# A minibinder against a sigma-70 region 2 domain protein

The target was an RNA polymerase sigma-70 region 2 domain-containing protein from a Crocinitomicaceae bacterium.

Target sequence: MTTTVPHQLIQRCLKSERKAQRELYDLTLPYVRAIVQRQVYHSREWNDVLQEIYLRIFRSLASFDSEKGTFLNWSSRIAINTAITYGVKAASNETKALDVESHELAAEPLAINDLTVQELLKEMSKMPNDFYRVFMLVAIEGYTHIEVADLLEISGDLSRQRLSRAKSWIQKHLLTVELDEQNIRQKLNA

Starting binder: MRILRQLRRKIRKYRRKLRRVKRELRRNAGSEFEFELEQEKSEITFILYRLYPALKIIRAVFDDDS

Predicted structure:
Amino acid sequence: MTTTVPHQLIQRCLKSERKAQRELYDLTLPYVRAIVQRQVYHSREWNDVLQEIYLRIFRSLASFDSEKGTFLNWSSRIAINTAITYGVKAASNETKALDVESHELAAEPLAINDLTVQELLKEMSKMPNDFYRVFMLVAIEGYTHIEVADLLEISGDLSRQRLSRAKSWIQKHLLTVELDEQNIRQKLNA
Amino acid sequence: MRILRQLRRKIRKYRRKLRRVKRELRRNAGSEFEFELEQEKSEITFILYRLYPALKIIRAVFDDDS
């Protein structure tokens, strides 16, 4: 699944055409939304992170180089880096303002979700955040350990260690769910 | 896996819907229906971009043994 961002659209955005900026936003929004939702745990932060991402995309637009990669790859890196940096900052400024009505708003994102995907992501959210971040960056977003080390300001060895621990954590916790799948598979194959 | 089978089925379903919506957008370019079709395309794309990472998670856990 690949969407191509027209070069002329980018050029019009560089000239600050508001219509072009809106077109670029609409074209990229489904990809950026998905990144935010898998990288930012608290849904109440999603809009703030999304706005910060687009501020940085438009501010950095002149530095995009089509010979180094696609626009979606370039903008995805900005989105991921922004979401990770935001998550670190939010964790240090954590506030426990709980609102009983907020569970109704969380149900809206779940209503458009696949329950199978929700179960997987819910189980993964239980792992320590440092392990989750390295796993998502390397295994899902395709970052090298050198890139992770630079982004998170950790050593490459620590990045490799956290990935290994994240995989072990997931294997341990997914074994409970997979026992039902193995029993079904054995029954069908017997 | 049941989860894997369900993910693949849903990915195929939404890819089919995306192709239909893209075709309708070409046929209805500049019409009053364009805004609604663009919104539908955006939502299907968002759903697919959530389903593919779930598949990658399963593969990352089980494919690194070789």

Every structure and outcome here was a computer's prediction, and none was measured at the bench.

## The two ends of the second helix's binding face

We began with p.Glu43Gln and p.Val61Ser. The binder's Glu43 formed a salt bridge with target Arg33, while its Val61 lay against target Ile170 and Gln171. The predicted verdict was reduced affinity. No reliable pose emerged; losing a charge, a hydrophobic side chain or both may have been responsible.

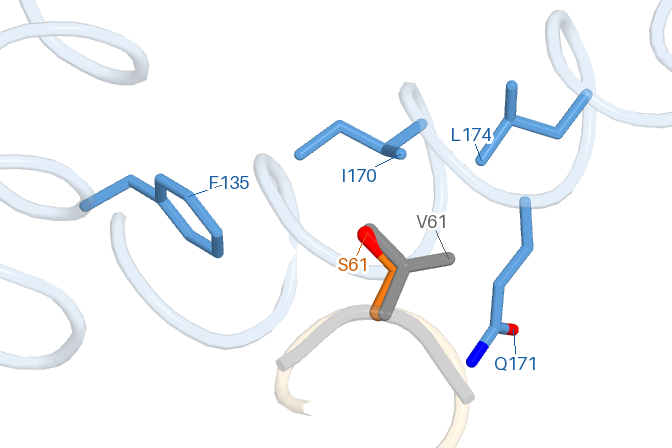
The p.Val61Ser swap near target Phe135, Ile170 and Gln171, with the old side chain gray, the new one orange and target residues blue. These views use one predicted model apiece and draw its polar contacts as dashes; the discussion ignores those that don't recur across predictions.

The next round combined p.Glu43Asp, at that same salt bridge, with p.Arg50Ala, where arginine only grazed target Ala34, Gln37, Pro109 and Val117. The change hurt predicted binding. The model could not place this binder confidently, so neither shortened side chain could be singled out.

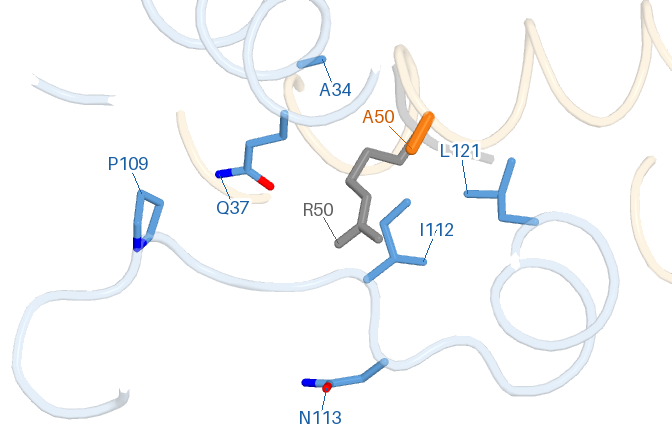
The p.Arg50Ala swap near target Ala34, Gln37 and Pro109.

## Around target Val117 and Phe135

Then came p.Leu7Tyr and p.Arg50Met, both at positions that brushed target Val117. When we introduced them, we saw tighter predicted binding, and this became the parent sequence. Tyr7 hydrogen-bonded to the backbone of target Thr116, and Met50 settled against target Ala34, Gln37, Arg38 and Val117. Flexible, uncharged methionine plausibly suited that partly nonpolar patch, though the swaps were never separated.

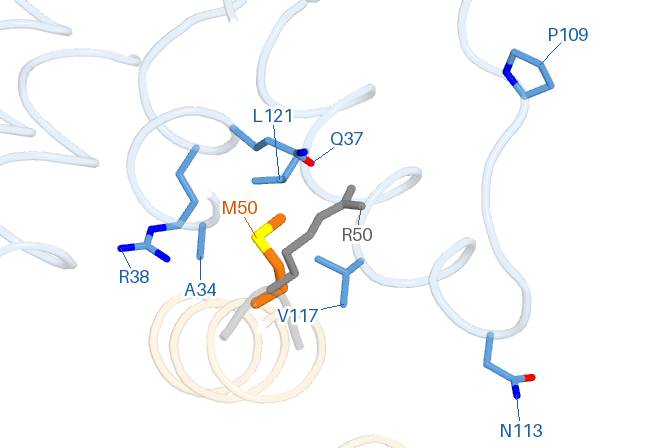
The p.Arg50Met swap among target Ala34, Gln37, Arg38 and Val117.

We next tried p.Leu48Ile, p.Ala54Gly and p.Asp63Gly. Leu48 touched target Met1, Ala54 touched target Val117, and Asp63 had no lasting partner. Bearing these swaps, the binder was predicted to bind much less strongly. Its placement was uncertain. Glycine at 54 may have removed packing and loosened the helix.

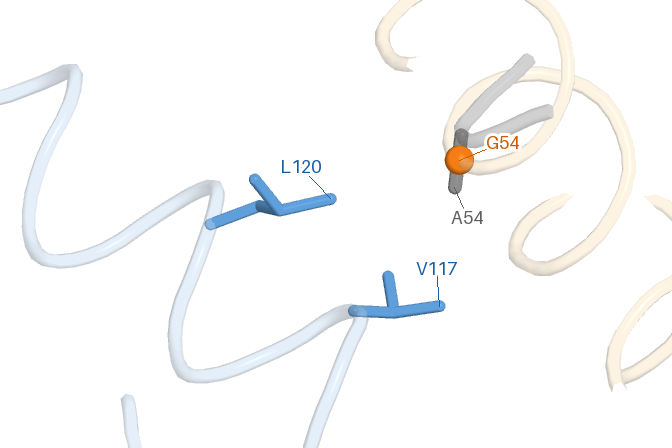
The p.Ala54Gly swap beside target Val117 and Leu120.

Another round brought p.Lys13Pro, p.Ala60Met and p.Asp64Asn. Of the old residues, only Ala60 had a steady contact, with target Phe135. Following these swaps, the modelled complex showed severely impaired binding. There was no trustworthy pose, but proline could have disrupted the first helix, and methionine could have crowded the target.

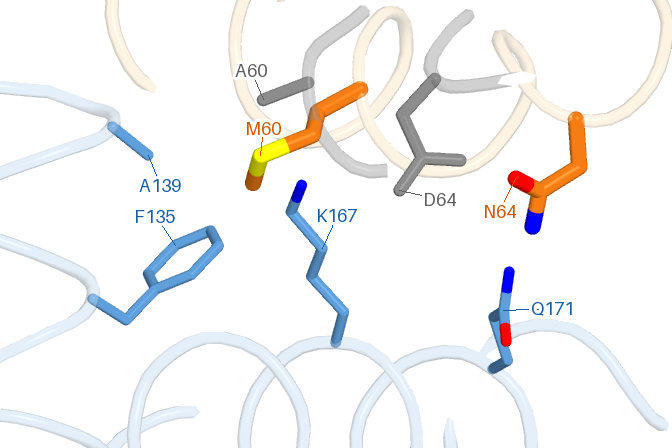
The p.Ala60Met and p.Asp64Asn swaps near target Phe135, Ala139 and Lys167.

## Beside target Met1 and Arg38

Now p.Leu48Ile returned with p.Pro53Ala. Leu48 rested on target Met1, and Pro53 on target Arg38. The pair was predicted to enhance affinity greatly and entered the parent sequence. Both positions actually lost contact, although binder Tyr52 gained a hydrogen bond to the backbone of target Met1. Proline lacks the amide hydrogen a helix needs, so alanine probably steadied the second helix.

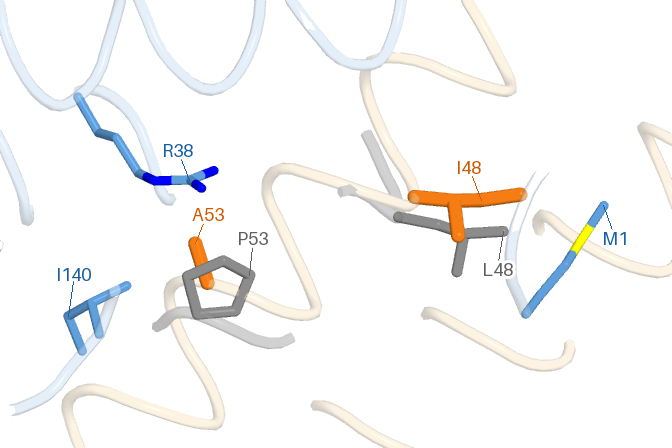
The p.Pro53Ala and p.Leu48Ile swaps with target Met1, Arg38 and Ile140.

## From target Gln171 to Ile140

We then tested p.Ile3Leu, p.Phe62Glu and p.Asp64Leu. Ile3 nestled against target Ile112 and Asn113, Phe62 against target Ile112 and Gln171, and Asp64 skimmed target Lys167. The change badly hurt predicted binding. The binder shifted: Leu64 met target Lys167 and Gln171, but Leu3 made only faint contact and Glu62 nothing lasting. Losing the hydrophobic cover over target Ile112 was a likely cost.

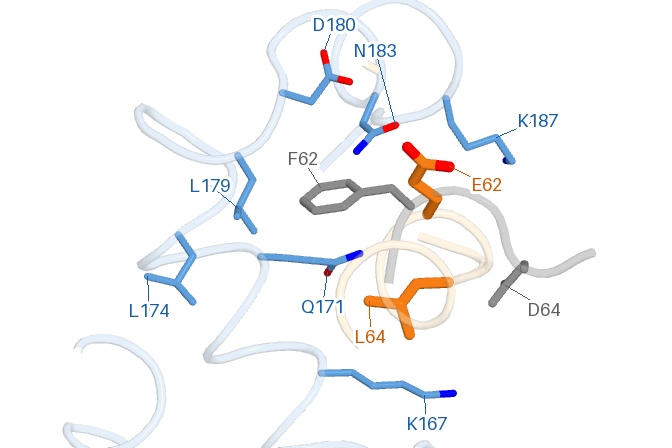
The p.Phe62Glu and p.Asp64Leu swaps near target Lys167, Gln171 and Leu174.

Next were p.Tyr52Glu and p.Ile57Ala. Tyr52 bonded to the backbone of target Met1, while Ile57 sat among target Met124, Phe135 and Ile140. With these introduced, the model showed looser binding. Glu52 kept the bond and added packing, whereas Ala57 no longer reached target Ile140. Alanine probably underfilled that hydrophobic pocket.

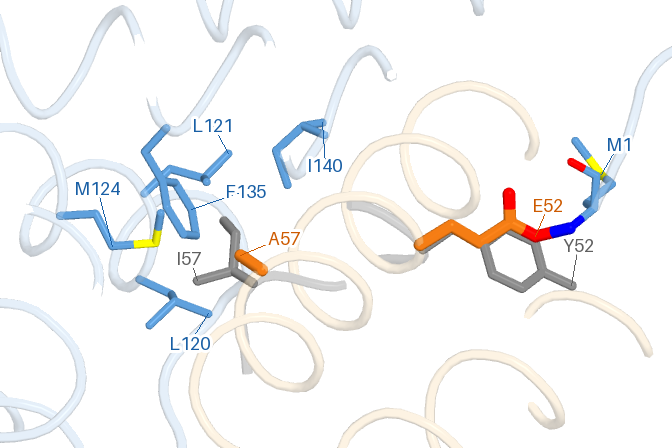
The p.Ile57Ala and p.Tyr52Glu swaps with target Met1, Met124, Phe135 and Ile140.

## The helix around target Pro30

The following round paired p.Gln6Lys with p.Thr45Gln. Gln6 lightly touched target Asn113, and Thr45 leaned on target Pro30. Bearing both, the binder was predicted to bind with about the same strength, and the parent sequence stayed. Each new residue kept its predecessor's contact, suggesting tolerant positions, though binder Tyr52 lost its hydrogen bond.

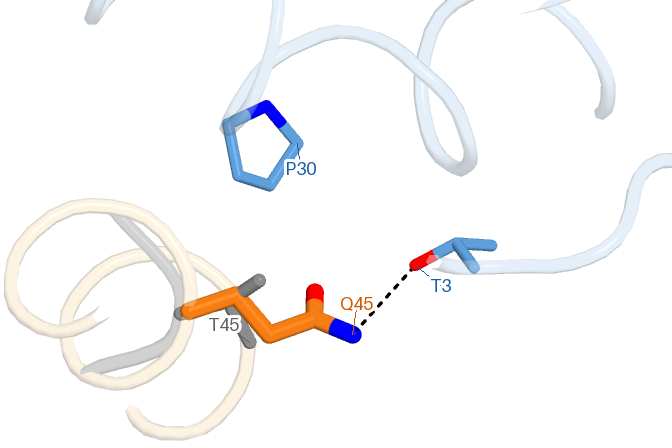
The p.Thr45Gln swap near target Thr3 and Pro30.

We turned to p.Phe46Ile and p.Phe62Asp. Phe46 spread across target Pro30, Arg33, Ala34 and Gln37, and Phe62 covered target Ile112 and Gln171. Following these swaps, computed binding was sharply impaired. No dependable pose remained, perhaps because neither smaller side chain could replace a broad aromatic ring.

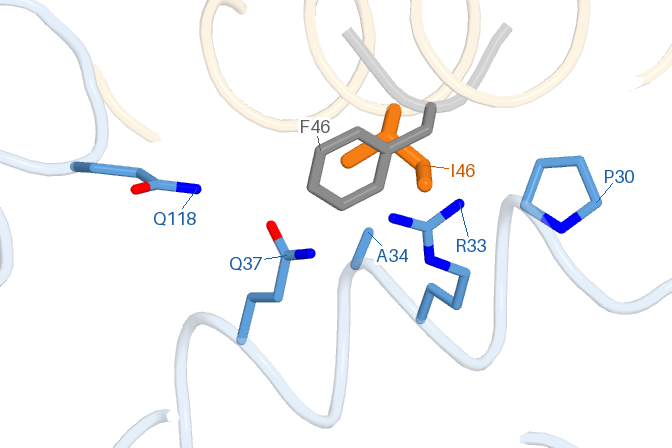
The p.Phe46Ile swap facing target Pro30, Arg33, Ala34 and Gln37.

Then p.Phe46Leu, at the same patch, accompanied p.Val61His. Val61 was tucked against target Phe135, Ile170 and Gln171. The predicted verdict was greatly reduced affinity. Again the pose was unresolved. Leucine may have covered too little surface, and histidine may have been too bulky and polar for valine's niche.

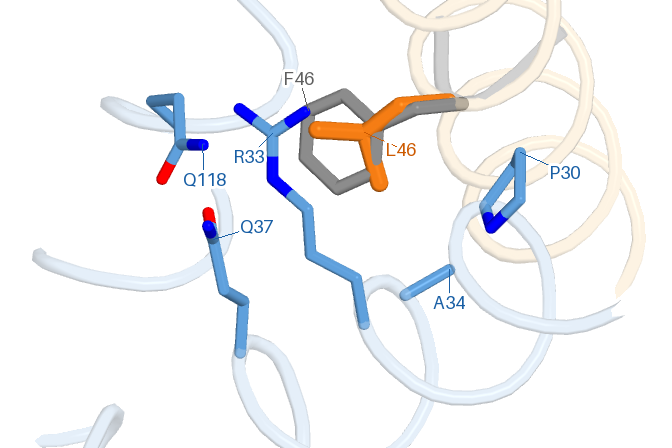
The p.Phe46Leu swap, overlaid on the parent sequence's pose, with target Pro30, Arg33, Ala34 and Gln37.

## The target's amino terminus

This round combined p.Arg15Glu, p.Thr45Gln and p.Tyr52Glu. Arg15 and Tyr52 contacted target Met1, and Thr45 contacted target Pro30. The change helped predicted binding, and all three joined the parent sequence. Glu15 scarcely touched target Met1, but Gln45 and Glu52 both packed against it while preserving the earlier contacts. Closer wrapping of the terminus may have helped, though no swap was isolated.

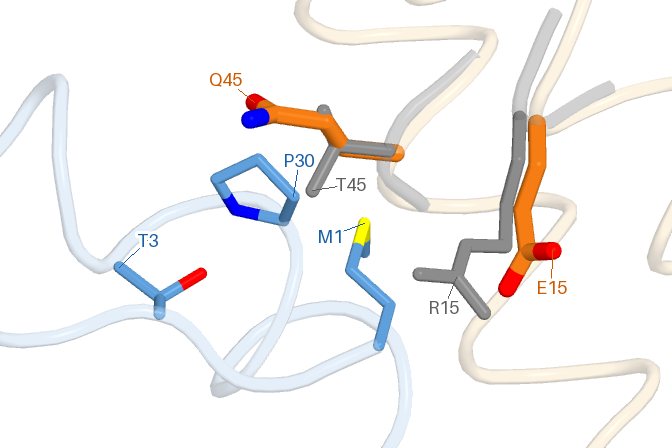
The p.Thr45Gln and p.Arg15Glu swaps around target Met1, Thr3 and Pro30.

## The central pocket and its neighbors

We next made p.Glu43Asp and p.Ile57Leu. Glu43 paired with target Arg33, and Ile57 occupied the pocket of target Met124, Phe135 and Ile140. Once they were introduced, predicted binding was far looser. Asp43 kept the salt bridge, but Leu57 traded target Ile140 for Leu120, and binder Ile58 and Ala60 lost packing. Isoleucine's shape seemed to matter, beyond its hydrophobicity.

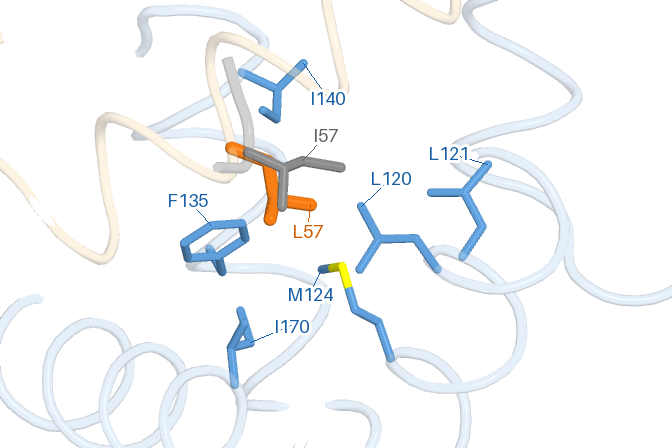
The p.Ile57Leu swap among target Leu120, Met124, Phe135 and Ile140.

Then came p.Leu51Ile, p.Glu52Ala and p.Ala53Leu, at residues touching target Val117, Met1 and Arg38, respectively. Bearing them, the binder was expected to bind less strongly. Leu53 additionally reached target Leu121, but Ile51 drew back from target Val117 and Ala52 let go of target Met1. Those losses may have outweighed the gain.

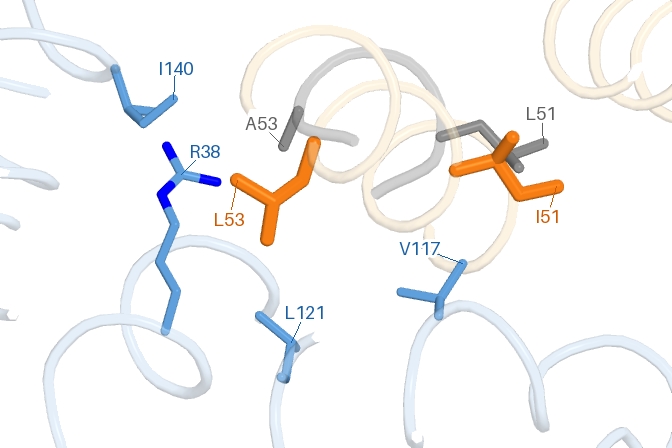
The p.Ala53Leu and p.Leu51Ile swaps near target Arg38, Val117 and Leu121.

## Around target Asn113 and Arg33

We also tried p.Gln6Lys, p.Arg20Ala and p.Ile47Thr. Gln6 now hydrogen-bonded to target Asn113, while the others had no steady partners. Following these swaps, modelled binding was essentially unchanged, and we kept the parent sequence. Lys6 gave up the bond, binder Tyr7 gained one to the backbone of target Leu115, and Ala20 and Thr47 stayed disengaged. These positions appeared to contribute little.

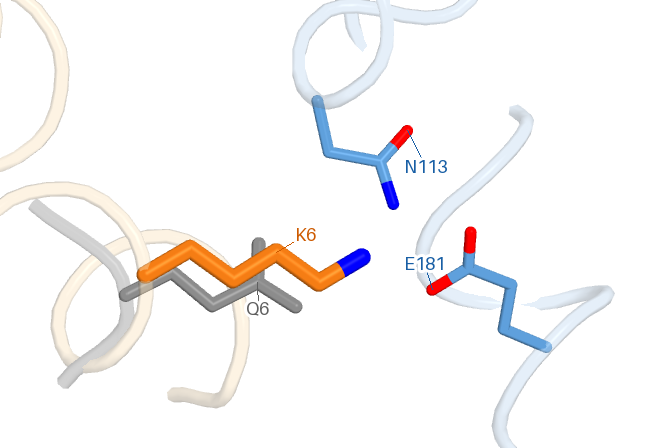
The p.Gln6Lys swap with target Asn113 and Glu181.

Next we paired p.Phe46Thr with p.Val61Ser, replacing the ring beside target Pro30 and the valine beside target Phe135. The predicted verdict was a large drop in affinity. Thr46 hydrogen-bonded to target Arg33 but lost target Pro30 and Gln37, Ser61 lost target Phe135, and binder Glu43's salt bridge disappeared. New hydrogen bonds apparently could not repay the lost packing.

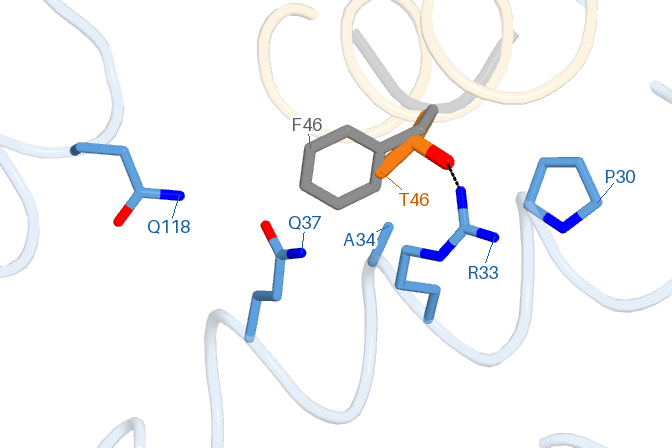
The p.Phe46Thr swap facing target Pro30, Arg33, Ala34 and Gln37.

## The whole interface

The best design carried p.Leu7Tyr, p.Arg15Glu, p.Thr45Gln, p.Leu48Ile, p.Arg50Met, p.Tyr52Glu and p.Pro53Ala. It was predicted to bind far better than the starting binder, with a confidently modelled interface.

Final binder: MRILRQYRRKIRKYERKLRRVKRELRRNAGSEFEFELEQEKSEIQFIIYMLEAALKIIRAVFDDDS

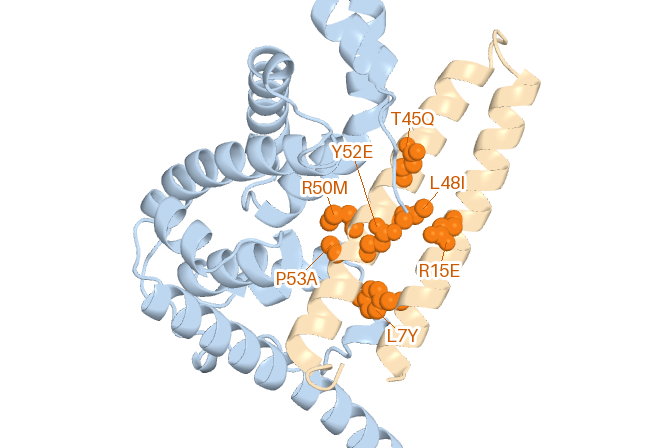
The final complex, with the target pale blue, the binder pale orange and side chains that differ from the start as orange spheres.

Although swaps always came in groups, the predictions favored a consistent picture: an unbroken second helix with well-fitted hydrophobic side chains. On the binder, that meant aromatic Phe46 across target Pro30 to Gln37, Met50 between target Ala34 and Val117, and Ile57 among target Met124, Phe135 and Ile140. Compact Val61 fitted against target Phe135 and Ile170, while Phe62 and Ile3 covered target Ile112. Alanines suited binder positions 53, 54 and 60.

Polar residues were favored at the edges, with binder Glu43 facing target Arg33, and Gln45 and Glu52 beside target Met1. Binder positions 6, 20 and 47 looked permissive. The predictions argued against proline or glycine within the helices, smaller side chains at 46, a shrunken or reshaped one at 57, and polar or charged replacements at 61 and 62.